Scientist: How does a small protein hold on to a surface that mixes greasy side chains, charges and backbone groups seeking hydrogen bonds? The target is a glycerophosphodiester phosphodiesterase from Sporomusaceae, possibly just one domain of it, and the design is a 71-residue minibinder.

The target sequence is MFLNRIIISSFYHPSLCKIKELDNRFKTGVLFDSRPVDVLSLIKQTNADYLHPHWHYLDSEWIKSACEAGIGVNSYTINTPEEFAFANKLSLNGIFSDYPDRWLKG

The starting binder is MSIRRYEVPHAQLYDKDGRPLDEPPVILADSPAARREIARMFEARGLRVDFKSLEARPAGPALIPIEALLN

Predicted starting complex, target first:
């Protein structure tokens, strides 16, 4: 019931592997602040459901590849209008923000 | 609606032998009920989660799904 309302995320990628070993239904996200040569290899190595990149490394090409593979991309930390405008142009699953009310509809 | 992430500066996971996991993960949950449920699920699999500090601390960054964002 609540599995789709919980995401377990980490910069320490081995922990994500451990979580998936416990139960592969747990949703996990790979936090990273770099640009790997092959970003989707992070998913292959961890069986994670999401990529959680720093917004500086967002790139429409690998985001498109992630989407085609069924992998959601949630980017951090989107706090300024300029960062939001940049992120909003991309096919993200969501954003992380310290100021969530700034970006919500209505 | 919006997903609130509770920061867990002392959220430690312990394995069935009582050993702490390295570098505890960030647990993003959209409600206190979801947080309690994940704790039960971990415990059923031999992991103990200490969330005590979460209820006493302000939320950290929230994850906002794309359908909730301004156009």
């Amino acid at each position: 019931m609540f599995l789709n309302r919980i995401i377990i995320s980490s910069f320490y990628h081995p922990s994500l592997c451990k979580i998936k070993e416990l139960d592969n239904r747990f949703k996990t996200g790979v936090l990273f602040d770099s640009r790997p040569v092959d970003v989707l290899s992070l998913i292959k190595q961890t069986n994670a459901d999401y990529l959680h990149p720093h917004w500086h490394y967002l790139d429409s090409e690998w985001i498109k590849s992630a989407c085609e593979a069924g992998i959601g991309v949630n980017s951090y930390t989107i706090n300024t209008p300029e960062e939001f405008a940049f992120a909003n142009k991309l096919s993200l699953n969501g954003i992380f923000s310290d100021y969530p009310d700034r970006w919500l509809k209505g | 609606m919006s997903i609130r992430r509770y920061e867990v500066p002392h959220a430690q996971l312990y394995d069935k032998d009582g050993r702490p996991l390295d570098e505890p993960p960030v647990i993003l949950a959209d409600s206190p009920a979801a947080r309690r449920e994940i704790a039960r699920m971990f415990e059923a699999r031999g992991l103990r989660v200490d969330f005590k500090s979460l209820e006493a601390r302000p939320a950290g960054p929230a994850l906002i799904p794309i359908e909730a964002l301004l156009n």

Colleague: Every structure and binding outcome here is computed rather than measured. In the starting model, binder V26 and L28 pair their backbones with target S9 and I7, while binder A62 and I64 pair with target S97 and I95. A binder helix covers target F2, I6, L22 and F26, and the binder's tail lies against target F84 and W103.

Scientist: Is the N71S mutant a poorer binder than the starting design?

Colleague: No, it is predicted to be equivalent. The binder's last residue only grazes target N88 and K105, and serine still brushes N88, so there seems little to lose. The starting design remains the running best.

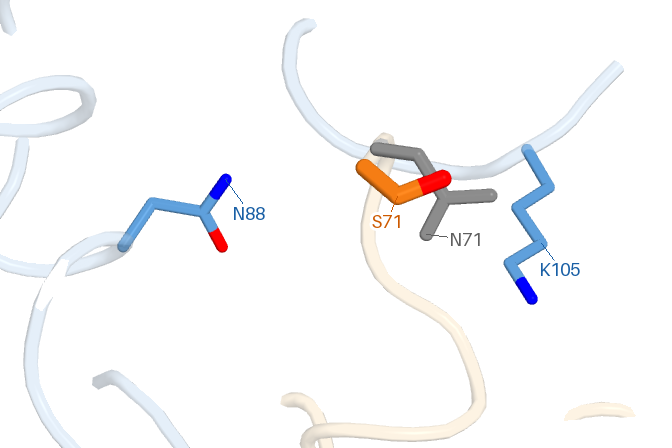
N71S near target N88 and K105, with the old side chain gray, the new one orange and target residues blue. Only one of the repeated predictions is pictured each time, with dashes for its possible hydrogen bonds; only those that persist from model to model count as bonds in the text.

Scientist: Are P25R and L28E together favourable for binding?

Colleague: No, the prediction is unfavourable, and both are dropped. Binder P25 rests on target I8, and L28, on the same strand, lies against target I7 and F96. The mutant cannot be placed reliably, so its contacts are unknown. Charges probably suit these greasy surroundings poorly, though this pair cannot separate their effects.

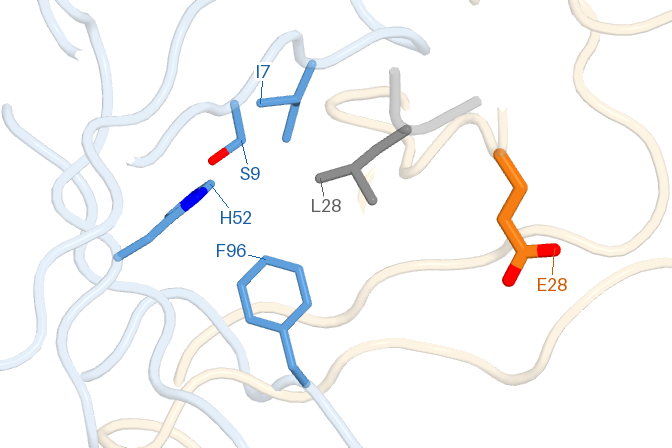
L28E laid onto the earlier design's pose, with target I7, S9, H52 and F96.

Scientist: Is E37A expected to enhance or reduce affinity?

Colleague: It is expected to do neither, so E37 stays. This helix position touches target F2 as either glutamate or alanine, suggesting that the acidic group adds little.

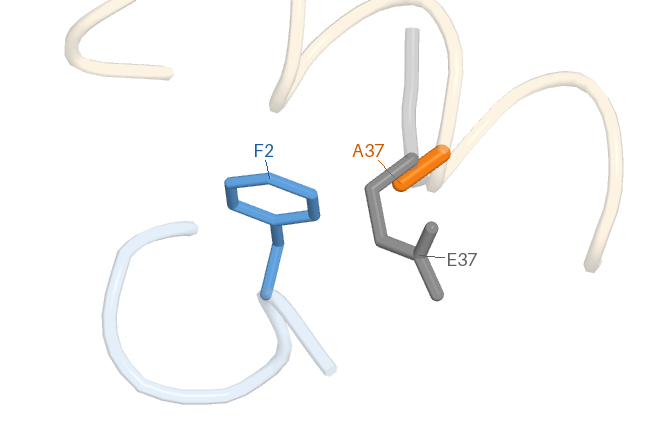
E37A beside target F2.

Scientist: Does A68E improve complementarity at the interface?

Colleague: No, predicted binding is unchanged, and the change is left out. This binder loop residue hydrogen-bonds to target K105 from backbone to backbone, which glutamate does just as alanine does.

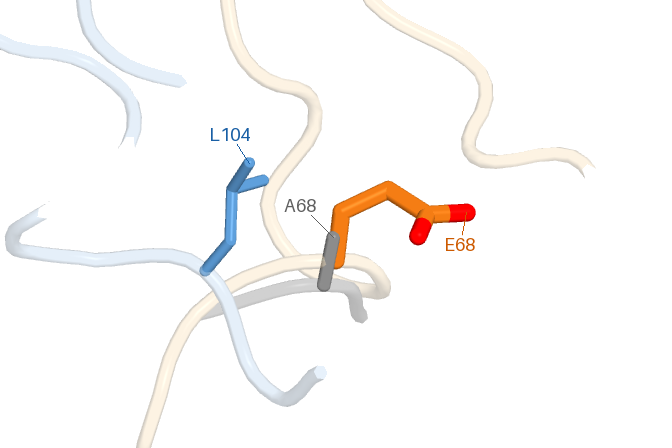
A68E beside target L104.

Scientist: Suppose L70Y is introduced. What happens to binding?

Colleague: Probably little, according to the prediction. Leucine in the binder's tail touches target F84, W103 and L104 and bonds to the W103 backbone. Tyrosine gives these up and only skims target N88 and K105. The contacts do not explain why that costs so little. L70 stays.

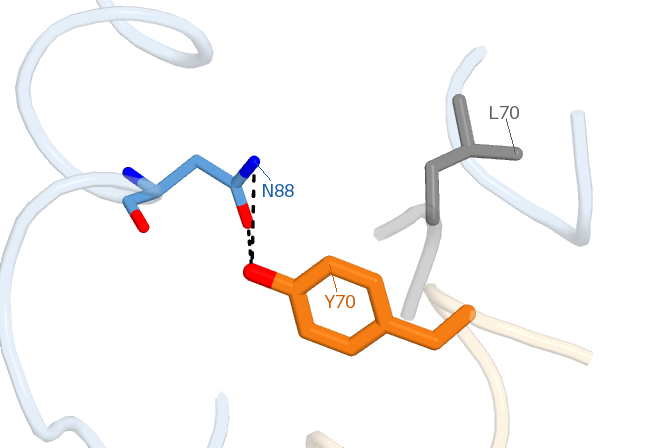
L70Y near target N88, with the old binder laid onto the new pose.

Scientist: How would you characterise the impact of I66F on the bound state?

Colleague: Its modelled stability is essentially unaltered, so I66 stays. This loop residue stops packing against target N93 but keeps their backbone hydrogen bond, which may be the more useful contact.

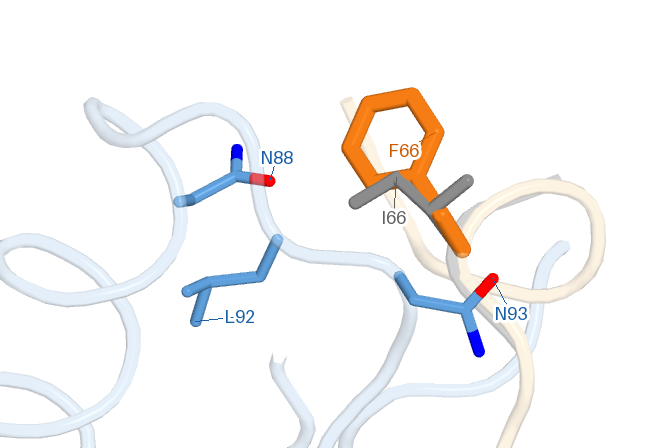
I66F with target N88, L92 and N93.

Scientist: Is the L63I mutant a poorer binder than the running best?

Colleague: Yes, it is predicted to be poorer and is set aside. From its binder strand, leucine nestles among target N74, G94, I95 and F96. With isoleucine, no dependable bound arrangement emerges. The two are equal in size, so branching nearer the backbone may spoil the fit.

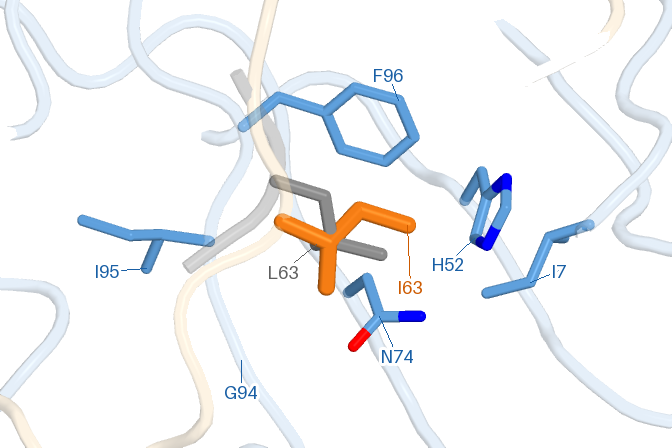
L63I among target I7, H52, N74, G94, I95 and F96.

Scientist: Is L28E on its own a favourable change?

Colleague: No, it is computed to be unfavourable, so L28 stays. Leucine pairs with the backbone of target I7 and covers I7 and F96, whereas the mutant's placement is uncertain. Burying a carboxylate there is probably costly. This change could account for the earlier pair's setback, but P25R alone remains untested.

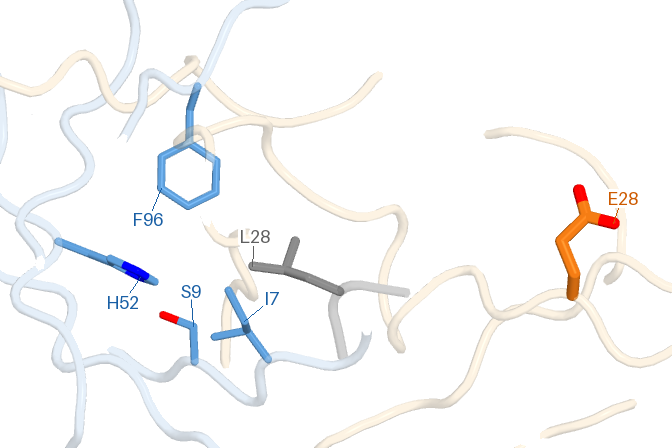
L28E with target I7, S9, H52 and F96, the mutant laid onto the earlier design's pose.

Scientist: Should L70I be expected to raise or lower affinity?

Colleague: Neither is expected, and leucine is retained. Isoleucine preserves the tail's contacts with target F84, W103 and L104, including the backbone bond to W103. The same swap that hurts at binder position 63 is tolerated here, perhaps because a tail adjusts more easily.

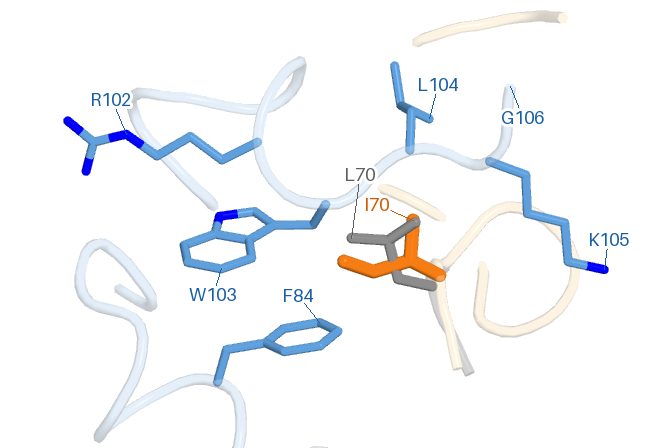
L70I with nearby target residues including F84, W103 and L104.

Scientist: Does P25V improve the fit to the target?

Colleague: Yes, predicted binding improves, making this the running best. Both residues rest on target I8, but valine generally suits a strand better than proline, which may be the reason. Elsewhere, binder D22 gains a salt bridge to target K18, while binder D30 loses its backbone bond to target R5.

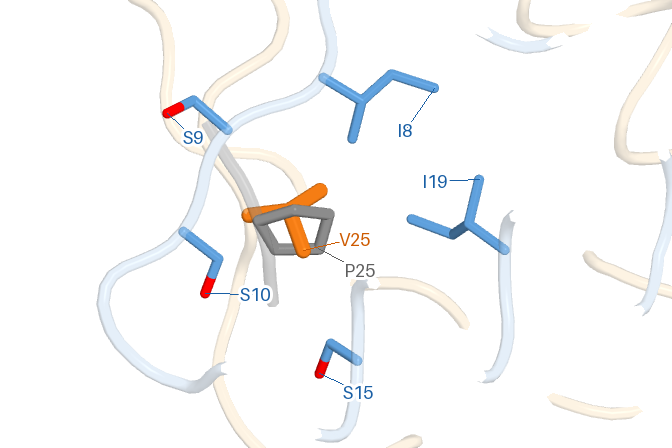
P25V with target I8, S9, S10, S15 and I19.

Scientist: Suppose A59S and A68N are added together. What happens?

Colleague: Binding is predicted to improve, and both join the running best. Binder loop position 59 has no lasting target contact before or after, and position 68 keeps its backbone bond to target K105. The gains lie elsewhere: binder Y6 meets target I7, binder I64 meets target W103, and binder D30 regains its backbone bond to target R5. The effect may be indirect, and neither change can take sole credit.

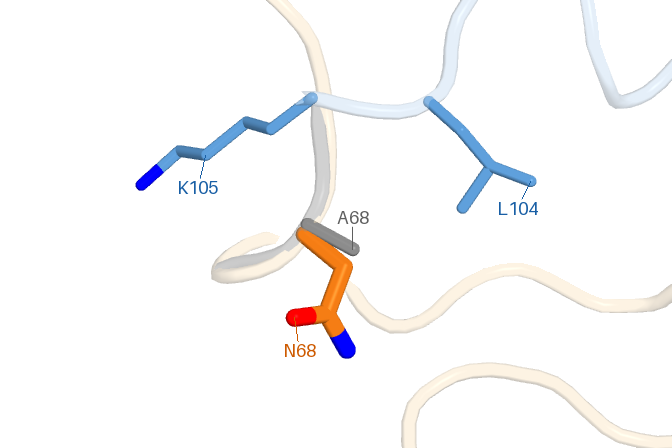
A68N beside target L104 and K105.

Scientist: What impact do L21T and I64V together have on the bound state?

Colleague: It is greatly destabilised in the prediction, so neither is kept. Binder loop position 21 loses a faint touch on target S15. At strand position 64, valine keeps the backbone bond to target I95 and contact with P100, but no longer reaches target W103 or L104. Binder D22 also loses a hydrogen bond to target S15. The shorter reach is a plausible cause, though it is not isolated.

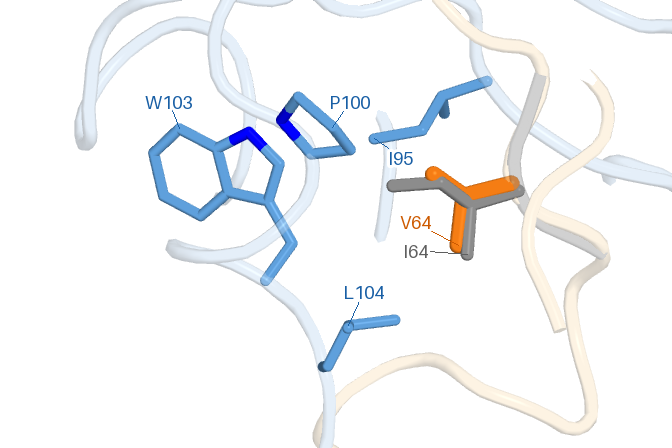
I64V with target I95, P100, W103 and L104.

Scientist: Does the Y6F mutant bind more poorly than the running best?

Colleague: Yes, its computed binding is poorer, so Y6 stays. On the binder's first strand, tyrosine lies against target R5 and I7, while phenylalanine keeps only R5. The hydroxyl may help seat the ring. A new salt bridge from the binder's own R5 to target D101 apparently does not compensate.

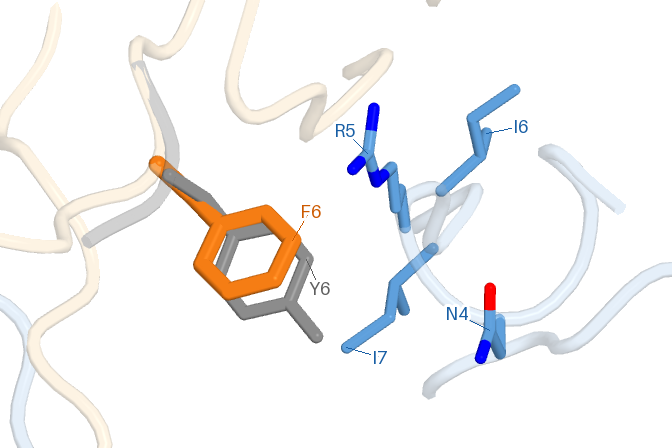
Y6F with target N4, R5, I6 and I7.

Scientist: Could you say whether L63A favours binding?

Colleague: It is predicted to be strongly unfavourable and is discarded. Where leucine fits against target N74, G94, I95 and F96, alanine scarcely reaches the last two. Binder Y6 also loses contact with target I7. Taken with L63I, this suggests that the site needs both leucine's bulk and its shape.

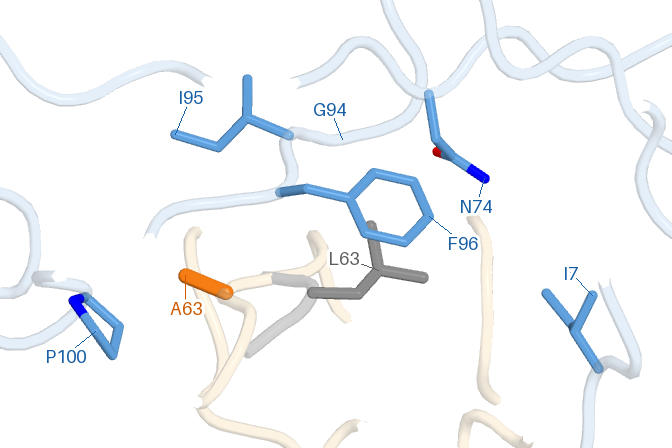
L63A among target I7, N74, G94, I95, F96 and P100.

Scientist: Are D22N and I66L together expected to enhance or reduce affinity?

Colleague: They are expected to reduce it sharply, and both are dropped. Binder D22, in a loop, touches target Y12, hydrogen-bonds to S15 and forms a salt bridge with K18. Neutral asparagine keeps only Y12. Binder L66 keeps the backbone bond to target N93 but loses the packing. Since I66F loses that packing harmlessly, the missing charge is the likelier cause, though the pair cannot prove it.

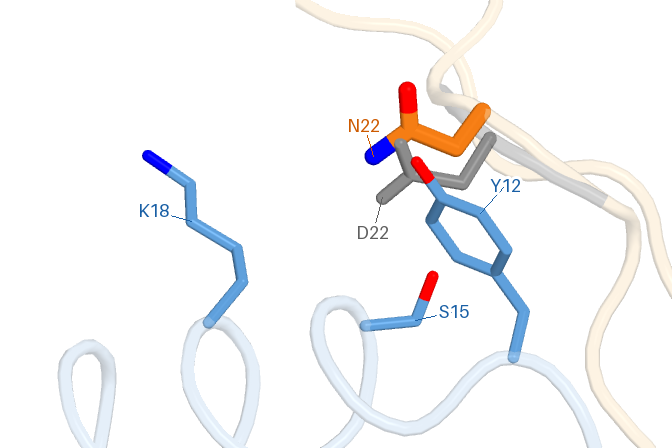
D22N with target Y12, S15 and K18.

Scientist: Does P9M make for a better interface?

Colleague: Yes, predicted binding improves greatly, and this becomes the running best. Neither residue at this strand position makes steady contact with the target, so direct contacts cannot explain it. Removing proline may let the strand settle better. Elsewhere, binder R5 gains a salt bridge to target D101, and binder I38 reaches target I8.

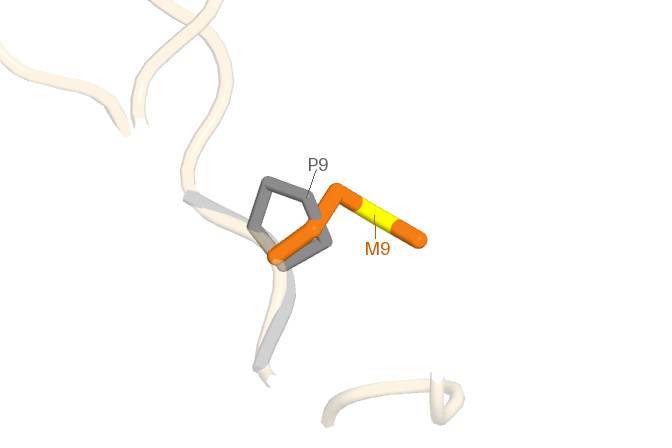
P9M, with no target residue close enough to be drawn.

Scientist: Suppose the binder carries D30Y. What becomes of its binding?

Colleague: It is predicted to weaken severely, so D30 stays. This loop aspartate holds target R5 through packing, a backbone hydrogen bond and a salt bridge, and tyrosine keeps only the packing. The P25V mutant improves despite losing that backbone bond, so the lost charge or added bulk probably matters more.

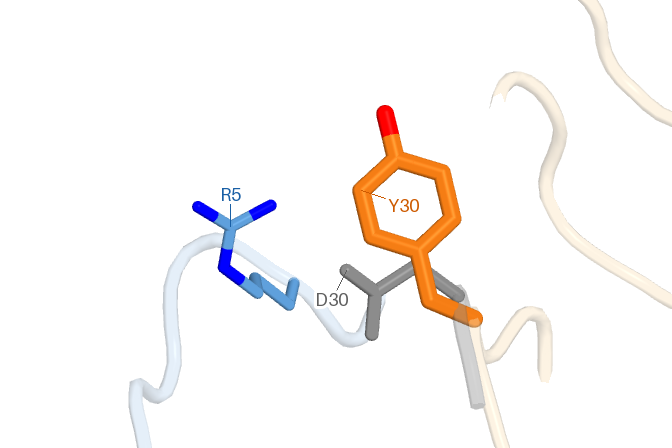
D30Y beside target R5.

Scientist: How does A34K affect the bound state?

Colleague: Its computed stability is about the same, and A34 stays. Alanine on the binder helix touches target I6, whereas lysine meets target M1. Binder L13 and I27 gain contacts with target I19 and I8 respectively, while binder Y6 and D30 lose contacts with target R5. The gains and losses may cancel.

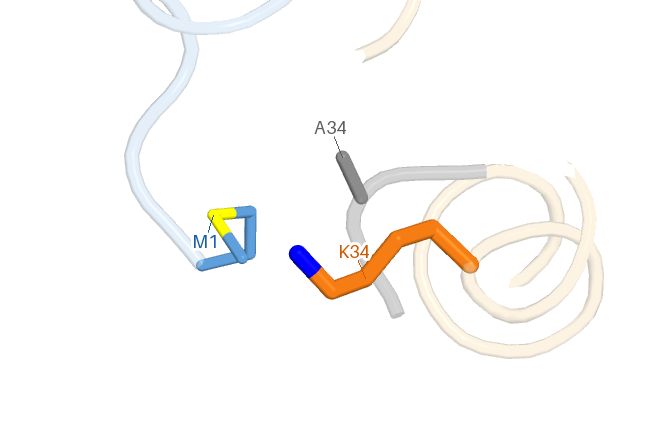
A34K near target M1, with the old binder laid onto the new pose.

Scientist: Which design is best overall?

Colleague: The one carrying P9M, P25V, A59S and A68N. It is predicted to bind far better than the start, and its interface is modelled with confidence.

Its sequence is MSIRRYEVMHAQLYDKDGRPLDEPVVILADSPAARREIARMFEARGLRVDFKSLEARPSGPALIPIENLLN

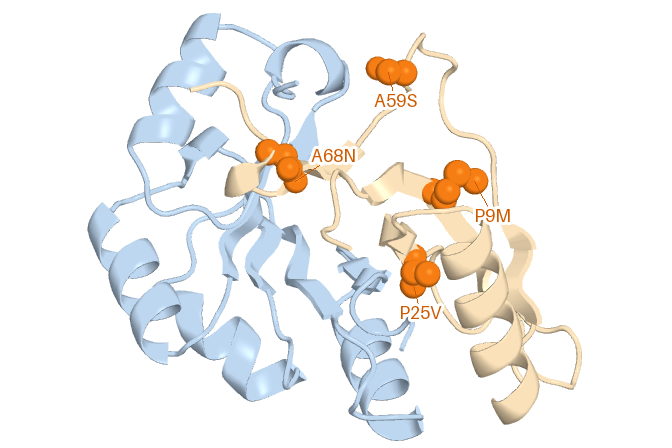
The whole final complex, with the target pale blue, the binder pale orange and side chains that differ from the start as orange spheres.

Scientist: So what does this target want from a binder?

Colleague: The predictions favour backbone pairing with two target strands, supported by well-fitted hydrophobic side chains. Binder L28 covers target I7 and F96, and binder L63 fits beside target G94 to F96. Binder Y6 is preferred to phenylalanine, and I64 probably needs its reach to target W103 and L104. The binder helix adds I38, M41 and F42 against target F26, though these are untested.

In the loops, the predictions favour aspartate at binder position 30, facing target R5, and less certainly at 22, facing target K18. They also favour valine at 25 and methionine at 9 over strand prolines, and S59 with N68 as a pair. The binder's tail and positions 34 and 37 tolerate the single changes tried. The models argue against a negative charge at 28, a smaller or differently branched residue at 63, and removing the acids that meet the target's basic side chains.